Designing a minibinder for a Massilia PEP-CTERM protein

The target is a PEP-CTERM protein-sorting domain-containing protein from Massilia.

Target sequence: MMKKLAGALALGAFAVSAQAATHTFDWSFDGFYNTRYGTFEADKSASGRFVVDDVNLDGQFAASELRSFVYSGTDFMKCAPGPGEKCEVSGFSYAPGKQPNFNVSVGYFGGSTAHYLGLISIDGQAGIFEHMRMDDWWSETQFQSTEETRFSISEVSAVPEPQTYLMFGVGMLALAGMARRRASR

Starting binder: MTKEELKEIFRKNELDAIRFMRFLEKHFGEDVKISDFSDEEIKEIYEGYEKELKESFKEQGLEEYYEKR

Co-folded model of the target and the binder:
């Protein structure tokens, strides 16, 4: 009697501990065709990191399982756009051993400035759209993946917890001094 | 650095342009423009931006990807 009860409790504990697992993946695309200049730019790249929870335990990852999506150092799930701004990731899915699907975009639109970046990965292809207007100058470029584009993805160890690093006085003091000088003008 | 050099940097990484403009707003107010600064001032501001950005990559465990950004 007592041994049977102990066995049931142990199985219950194992079932509870089998919940969602976190997986972290580093990805990169290396080389894109620049449609503005008609050239392949081997040094044009896009890279990042995403984190998923495997909630349904089927070895595939849907948008609802995505916890963070970092592209070029910015987490597009945590960027908190204000009025007239855009920052999002959509269309996410990933089957290990394949190229993930996603659409990452950021927009900053105000006054004399307009910036838009889109990175789309879908069905084994990728594209980057860049639009920049700043003061009186601007550029617009579309990049496309080709068969020369290298895609890589690998699972990595758990990401270190963020550390609140005190921003160093030297750089910040110099900027504060410049801001005071300009304010007095 | 010159404003033309800055513009060339931003042509290579549009996300840098967006982050740099937000950095300017943080330190100088929301109505600033790049044309409001001298090349000497832009150099100092950009160096401060790079330092902050590199620390952000380090805090995320992405330091090895900073050069490829």
């Amino acid at each position: 009697m007592m041994k049977k009860l102990a066995g049931a409790l142990a199985l219950g504990a194992f079932a509870v501990s089998a919940q969602a697992a976190t997986h972290t993946f580093d990805w990169s695309f290396d080389g894109f065709y620049n449609t503005r200049y008609g050239t392949f730019e081997a040094d044009k790249s896009a890279s990042g990191r995403f984190v998923v929870d495997d909630v349904n335990l089927d070895g595939q990852f849907a948008a609802s399982e995505l916890r963070s999506f970092v592209y070029s150092g910015t987490d597009f799930m945590k960027c908190a756009p204000g009025p007239g701004e855009k920052c999002e990731v959509s269309g996410f899915s990933y089957a290990p051993g394949k190229q993930p699907n996603f659409n990452v975009s950021v927009g900053y639109f105000g006054g004399s400035t307009a910036h838009y970046l889109g990175l789309i990965s879908i069905d084994g292809q990728a594209g980057i759209f860049e639009h920049m207007r700043m003061d009186d100058w601007w550029s617009e470029t579309q990049f496309q993946s080709t068969e020369e584009t290298r895609f890589s993805i690998s699972e990595v160890s758990a990401v270190p917890e963020p550390q609140t690093y005190l921003m160093f006085g030297v750089g910040m003091l110099a900027l504060a001094g410049m801001a005071r000088r300009r304010a007095s003008r | 650095m010159t404003k033309e050099e800055l513009k060339e940097i931003f042509r290579k990484n549009e996300l840098d342009a967006i982050r740099f403009m937000r950095f300017l707003e943080k330190h100088f107010g929301e109505d600033v423009k790049i044309s409001d600064f001298s090349d000497e001032e832009i150099k100092e501001i950009y160096e401060g931006y790079e330092k902050e950005l590199k620390e952000s990559f380090k805090e995320q465990g992405l330091e090895e990807y900073y050069e490829k950004r």

All structures here are predicted, and every effect comes from a computed assessment of the interface rather than a measurement.

How does the starting design respond to R19A, E59H and Q60T?

Result: Computed binding goes down sharply, so the start remains the working design. Binder R19, in helix 2, hydrogen-bonds to target T74 and the S72 backbone, which alanine's methyl group cannot do. In helix 3, Q60 bonds to the target's G73 backbone, while E59 only grazes the target. Losing these loop bonds may matter, but the mutant has no reliable placement to inspect.

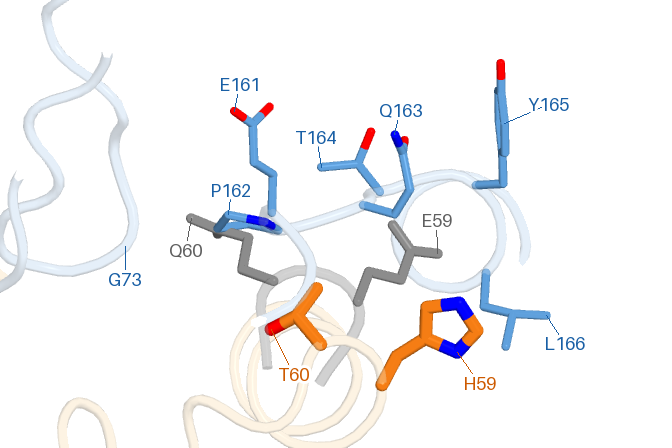
Q60T and E59H near target G73 and E161 to L166, with old side chains gray, new ones orange and target residues blue. In every panel, a dashed line is a polar contact in that particular model; the discussion ignores those that don't recur across predictions.

What happens with E25D, E41P and E59D?

Result: The design is predicted to bind far worse and is dropped. Originally, binder E25 hydrogen-bonds to target Y108, and E41 forms salt bridges with target R182 and R185. Aspartate has less reach, and proline removes a charge and may distort helix 3. These remain guesses, since the modelled complex is uncertain.

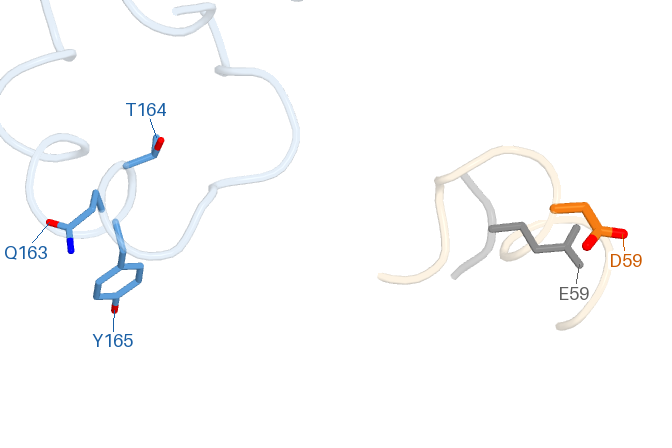
E59D beside target Q163, T164 and Y165.

How does a design with R19E, H27S and E41Q fare?

Result: It ranks far worse, with no dependable binding position, and is discarded. Binder R19's hydrogen-bond donor becomes an acid, H27 gives up bulk that lay against target M172 and L175, and E41 loses its charge. Both designs replacing R19 fare badly, which suggests a role for it without proving one.

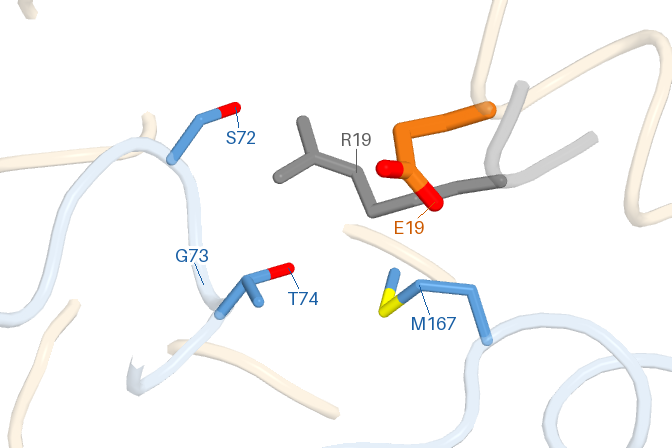
R19E with target S72, G73, T74 and M167.

What do E14V and E25R in helix 2 do, together with G48A in helix 3?

Result: Predicted binding is stronger, and this becomes the working design. Binder V14 gives up glutamate's contacts with target H115 and M132 but still rests on L117 and E130, plausibly easing repulsion from the acidic E130. R25 keeps the hydrogen bond to target Y108, adds a salt bridge with E85 and bonds to the P83 backbone. A48 touches target G171 and L175, where glycine had no stable contact. Any of these could contribute.

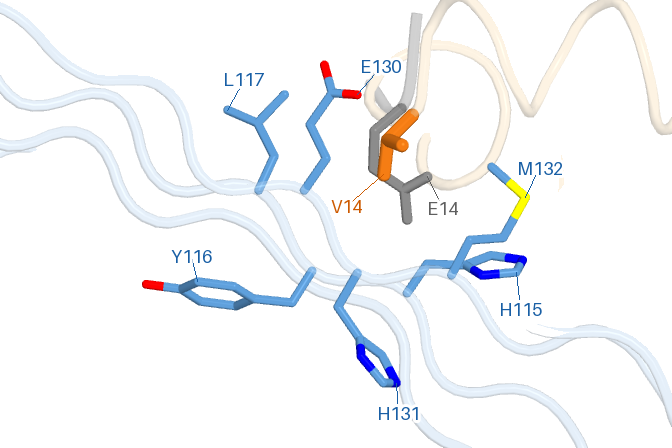
E14V among target H115, L117, E130 and M132.

What follows from I18V, F37L and E59A?

Result: The mutations are predicted to be harmless but bring no clear gain, so they are not kept. The smaller binder V18 loses target Y108 and Y116 while holding V106, G107 and H115, so this patch seems to tolerate a modest trim. Loop residue L37 meets target R182 as phenylalanine did, and position 59 stays marginal.

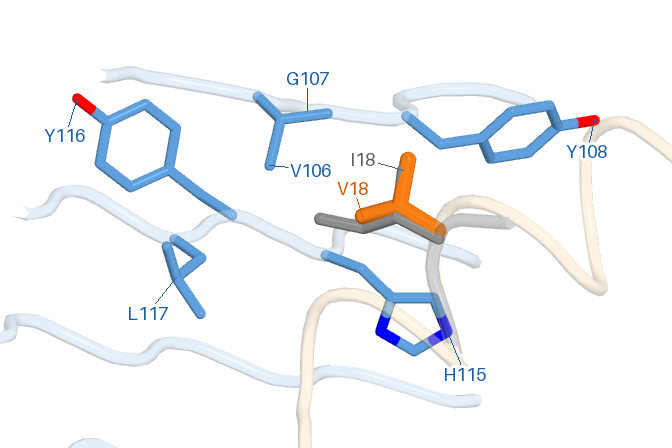
I18V facing target V106, G107, Y108, H115 and Y116.

How do Q60R in helix 3 and Y65F in helix 4 affect the design?

Result: Computed binding goes down, and the pair is set aside. Binder R60 still bonds to the target's G73 backbone, but its own backbone loses the bond to target R49. F65 settles against target S47, G48 and R49, where tyrosine made little contact. Meanwhile binder L15 trades target Y71 and V106 for L117, so the cost may lie partly away from the mutations.

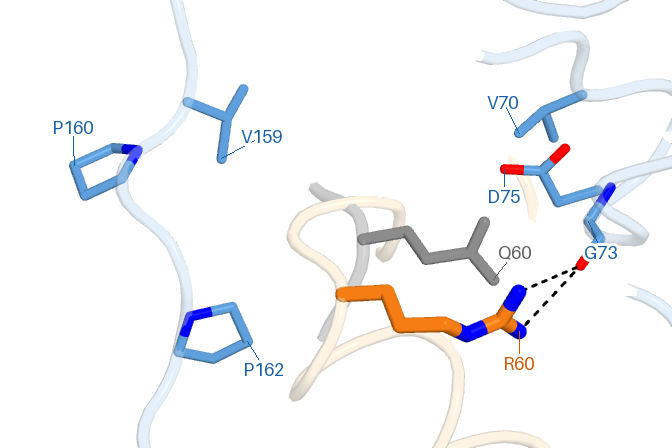
Q60R near target V70, G73 and D75.

What is the effect of S35T and F37K, both in a loop, with Y65H?

Result: The design ranks about the same, and the working design stands. Binder T35 gains a hydrogen bond to target D135, K37 loses phenylalanine's contact with target R182, and H65 only brushes target D26. Binder F23, H27 and F28 also shed contacts with the target's C-terminal stretch, hinting that this region contributes little.

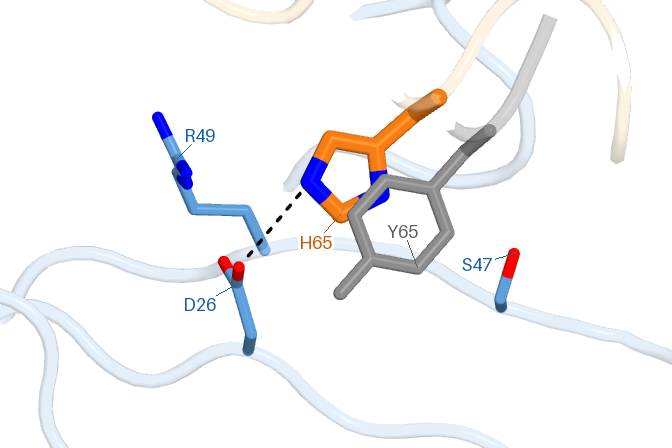
Y65H with target D26, S47 and R49.

What about F10L in helix 1 with V32K in the loop after helix 2?

Result: The pair is predicted to be helpful and enters the working design. Binder F10 lay against target M132 and M134, which L10 scarcely reaches. K32 grazes target Y108, where valine had no lasting contact. The gain may come from the binder's shift in position: M21 now meets target T113, R25 bonds to the F109 backbone, and K33 pairs with D135. Binder F23 and H27 lose contact with target L175.

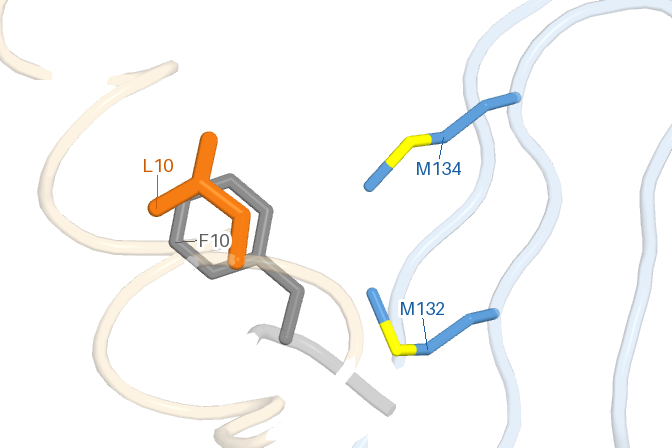
F10L beside target M132 and M134.

How does helix 2 take A17S and M21Q?

Result: Predicted binding is much weaker, and neither mutation is kept. Binder A17 rested on target H115; serine hydrogen-bonds to it and touches M132. M21 covered target Y108 and T113, but glutamine leaves them for H115. Binder L15 also loses target V106. This surface probably prefers nonpolar partners, with the new bond failing to offset the lost packing.

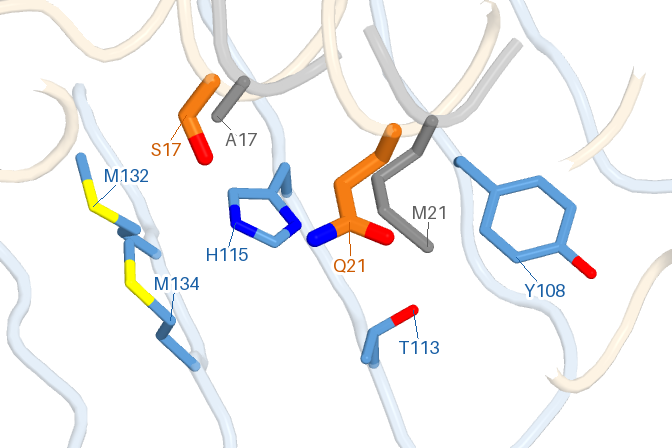
M21Q and A17S with target Y108, T113, H115, M132 and M134.

What happens when L10F restores the phenylalanine, alongside R25K?

Result: This design ranks worse and is dropped. Position 10 makes only faint contact with the target's methionines either way. Binder K25 keeps the salt bridge with target E85 and the bond to the P83 backbone, but loses Y108 and F109. Arginine's broad, branched tip may supply more than charge here, although the reversal at 10 could share the blame.

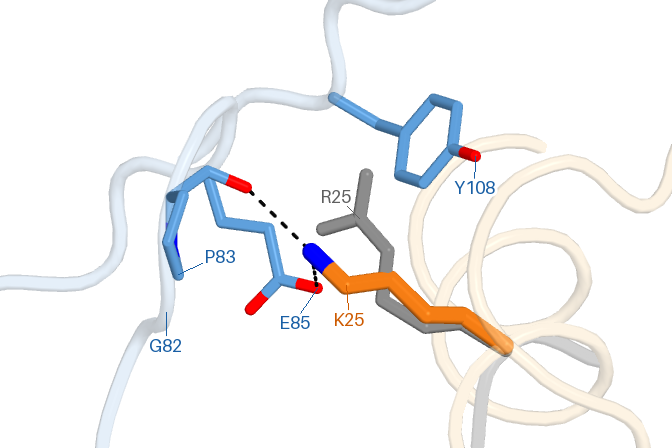
R25K near target P83, E85 and Y108, with the old binder laid onto the new pose.

What do K26R, S56E and K68R do?

Result: Computed binding holds about level, so none is adopted. Binder position 26 stays clear of the target, and E56 loses serine's glancing contact with target G73. R68, near the binder's end, gains a salt bridge with target D30 and a hydrogen bond to S45, with no evident net benefit.

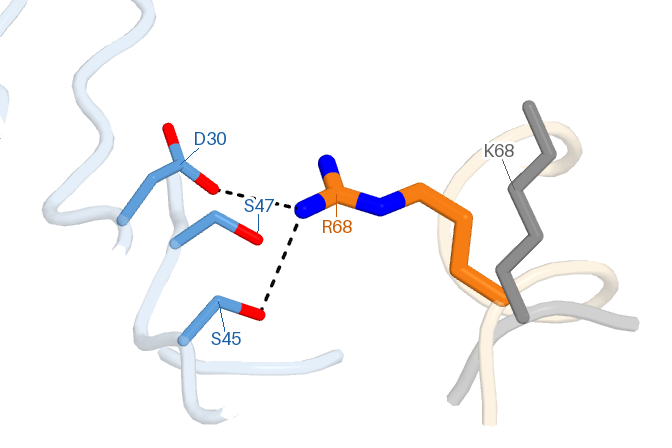
K68R with target D30, S45 and S47, the old binder overlaid on the new pose.

How do I18L, R22K and R25G in helix 2 compare with the working design?

Result: They are predicted to be harmful and are not carried forward. Binder L18 keeps isoleucine's contacts except target Y116. K22 retains the salt bridge with target E85 and touches Y108, but loses arginine's bonds to the C79 and A80 backbone. G25 forfeits the whole network around target E85 and Y108, and the binder shifts. The missing arginines are the likeliest cause.

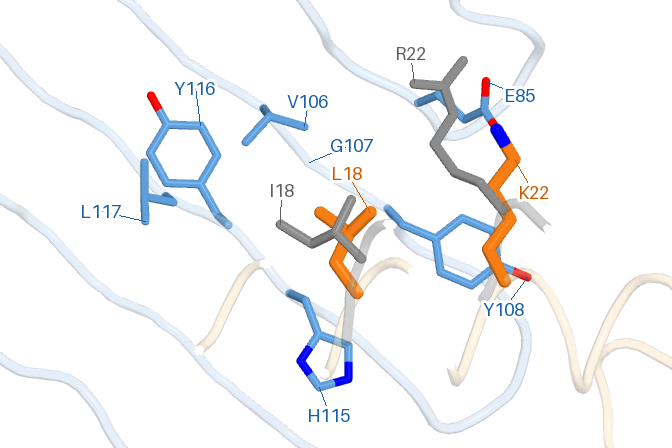
I18L and R22K with target E85, V106, Y108, H115 and Y116.

What comes of E59A, E64D and K68R?

Result: The design ranks about the same and is not kept. None of these binder positions holds steady contact with the target before or after. R68's earlier salt bridge does not reappear, so it is probably incidental.

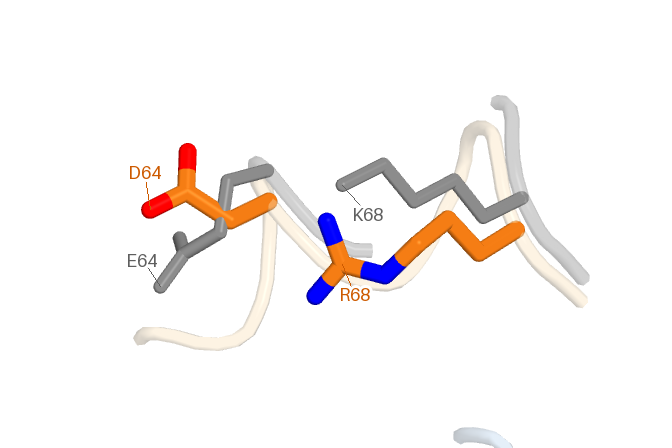
K68R and E64D, with the old binder overlaid on the new pose and no target residue close enough to draw.

How does the binder respond to V14I and R22K?

Result: Computed binding goes down steeply, and the working design stays. Binder I14 meets target L117, E130 and M132, just as valine did. K22 again keeps the E85 salt bridge but loses the bonds to the target's C79 and A80 backbone. Binder L15 also comes off target V106. Both R22K designs rank worse, pointing toward arginine, though crowding by the larger I14 is also possible.

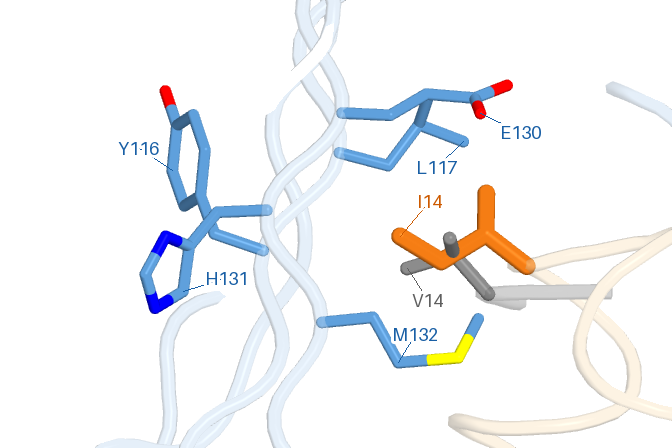
V14I among target L117, E130 and M132.

What do I45L and S56E in helix 3 do, together with Y65K?

Result: The design is predicted to bind better and becomes the working design. Binder positions 45 and 65 have no stable target contact before or after, and 56 only skims target G73, so direct contacts do not explain the gain. The effect may be indirect: binder D31 now hydrogen-bonds to target Y108 and touches G110, while Q60 rests on V70.

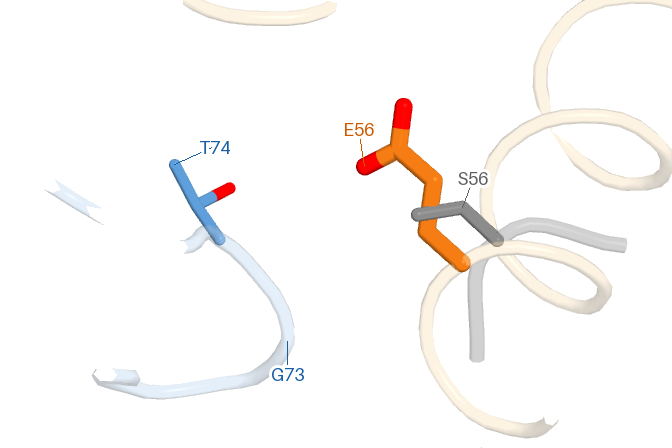
S56E beside target G73 and T74.

This design is the best overall and ranks far better than the start, with a confidently predicted interface. It carries F10L, E14V, E25R, V32K, I45L, G48A, S56E and Y65K.

Final binder: MTKEELKEILRKNVLDAIRFMRFLRKHFGEDKKISDFSDEEIKELYEAYEKELKEEFKEQGLEEKYEKR

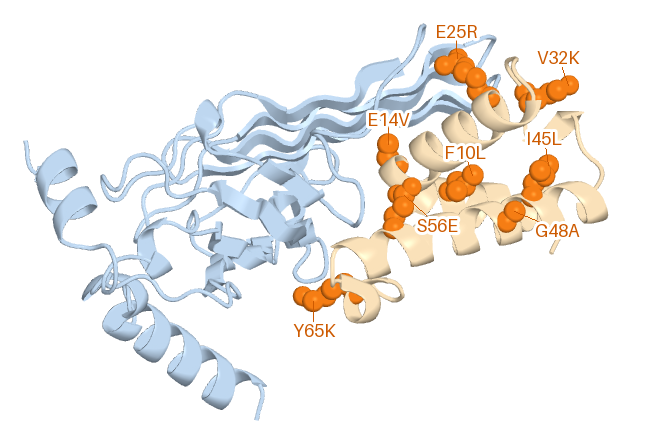
The whole final complex, with the target pale blue, the binder pale orange and side chains that differ from the start as orange spheres.

The predictions favor a binder whose helix 2 lays nonpolar side chains across the target's strands. V14 sits on target L117, E130 and M132, L15 on Y71 and V106, A17 on H115, I18 on V106 and H115, and M21 on Y108 and T113. Position 18 appears to tolerate valine.

Around that patch, they favor arginines. Binder R22 and R25 pair with target E85 and bond to nearby backbone, while R19 holds the target's S72 to T74 loop. At the edges, binder D31 meets target Y108, K33 pairs with D135, and Q60 contacts R49 and V70. The target's C-terminal stretch appears dispensable.

Since every mutation came with others, the cautions are inferences. The predictions argue against replacing binder R19, R22 or R25, even with lysine at 22 or 25, against making 17 and 21 polar, and possibly against an acid or extra bulk at 14.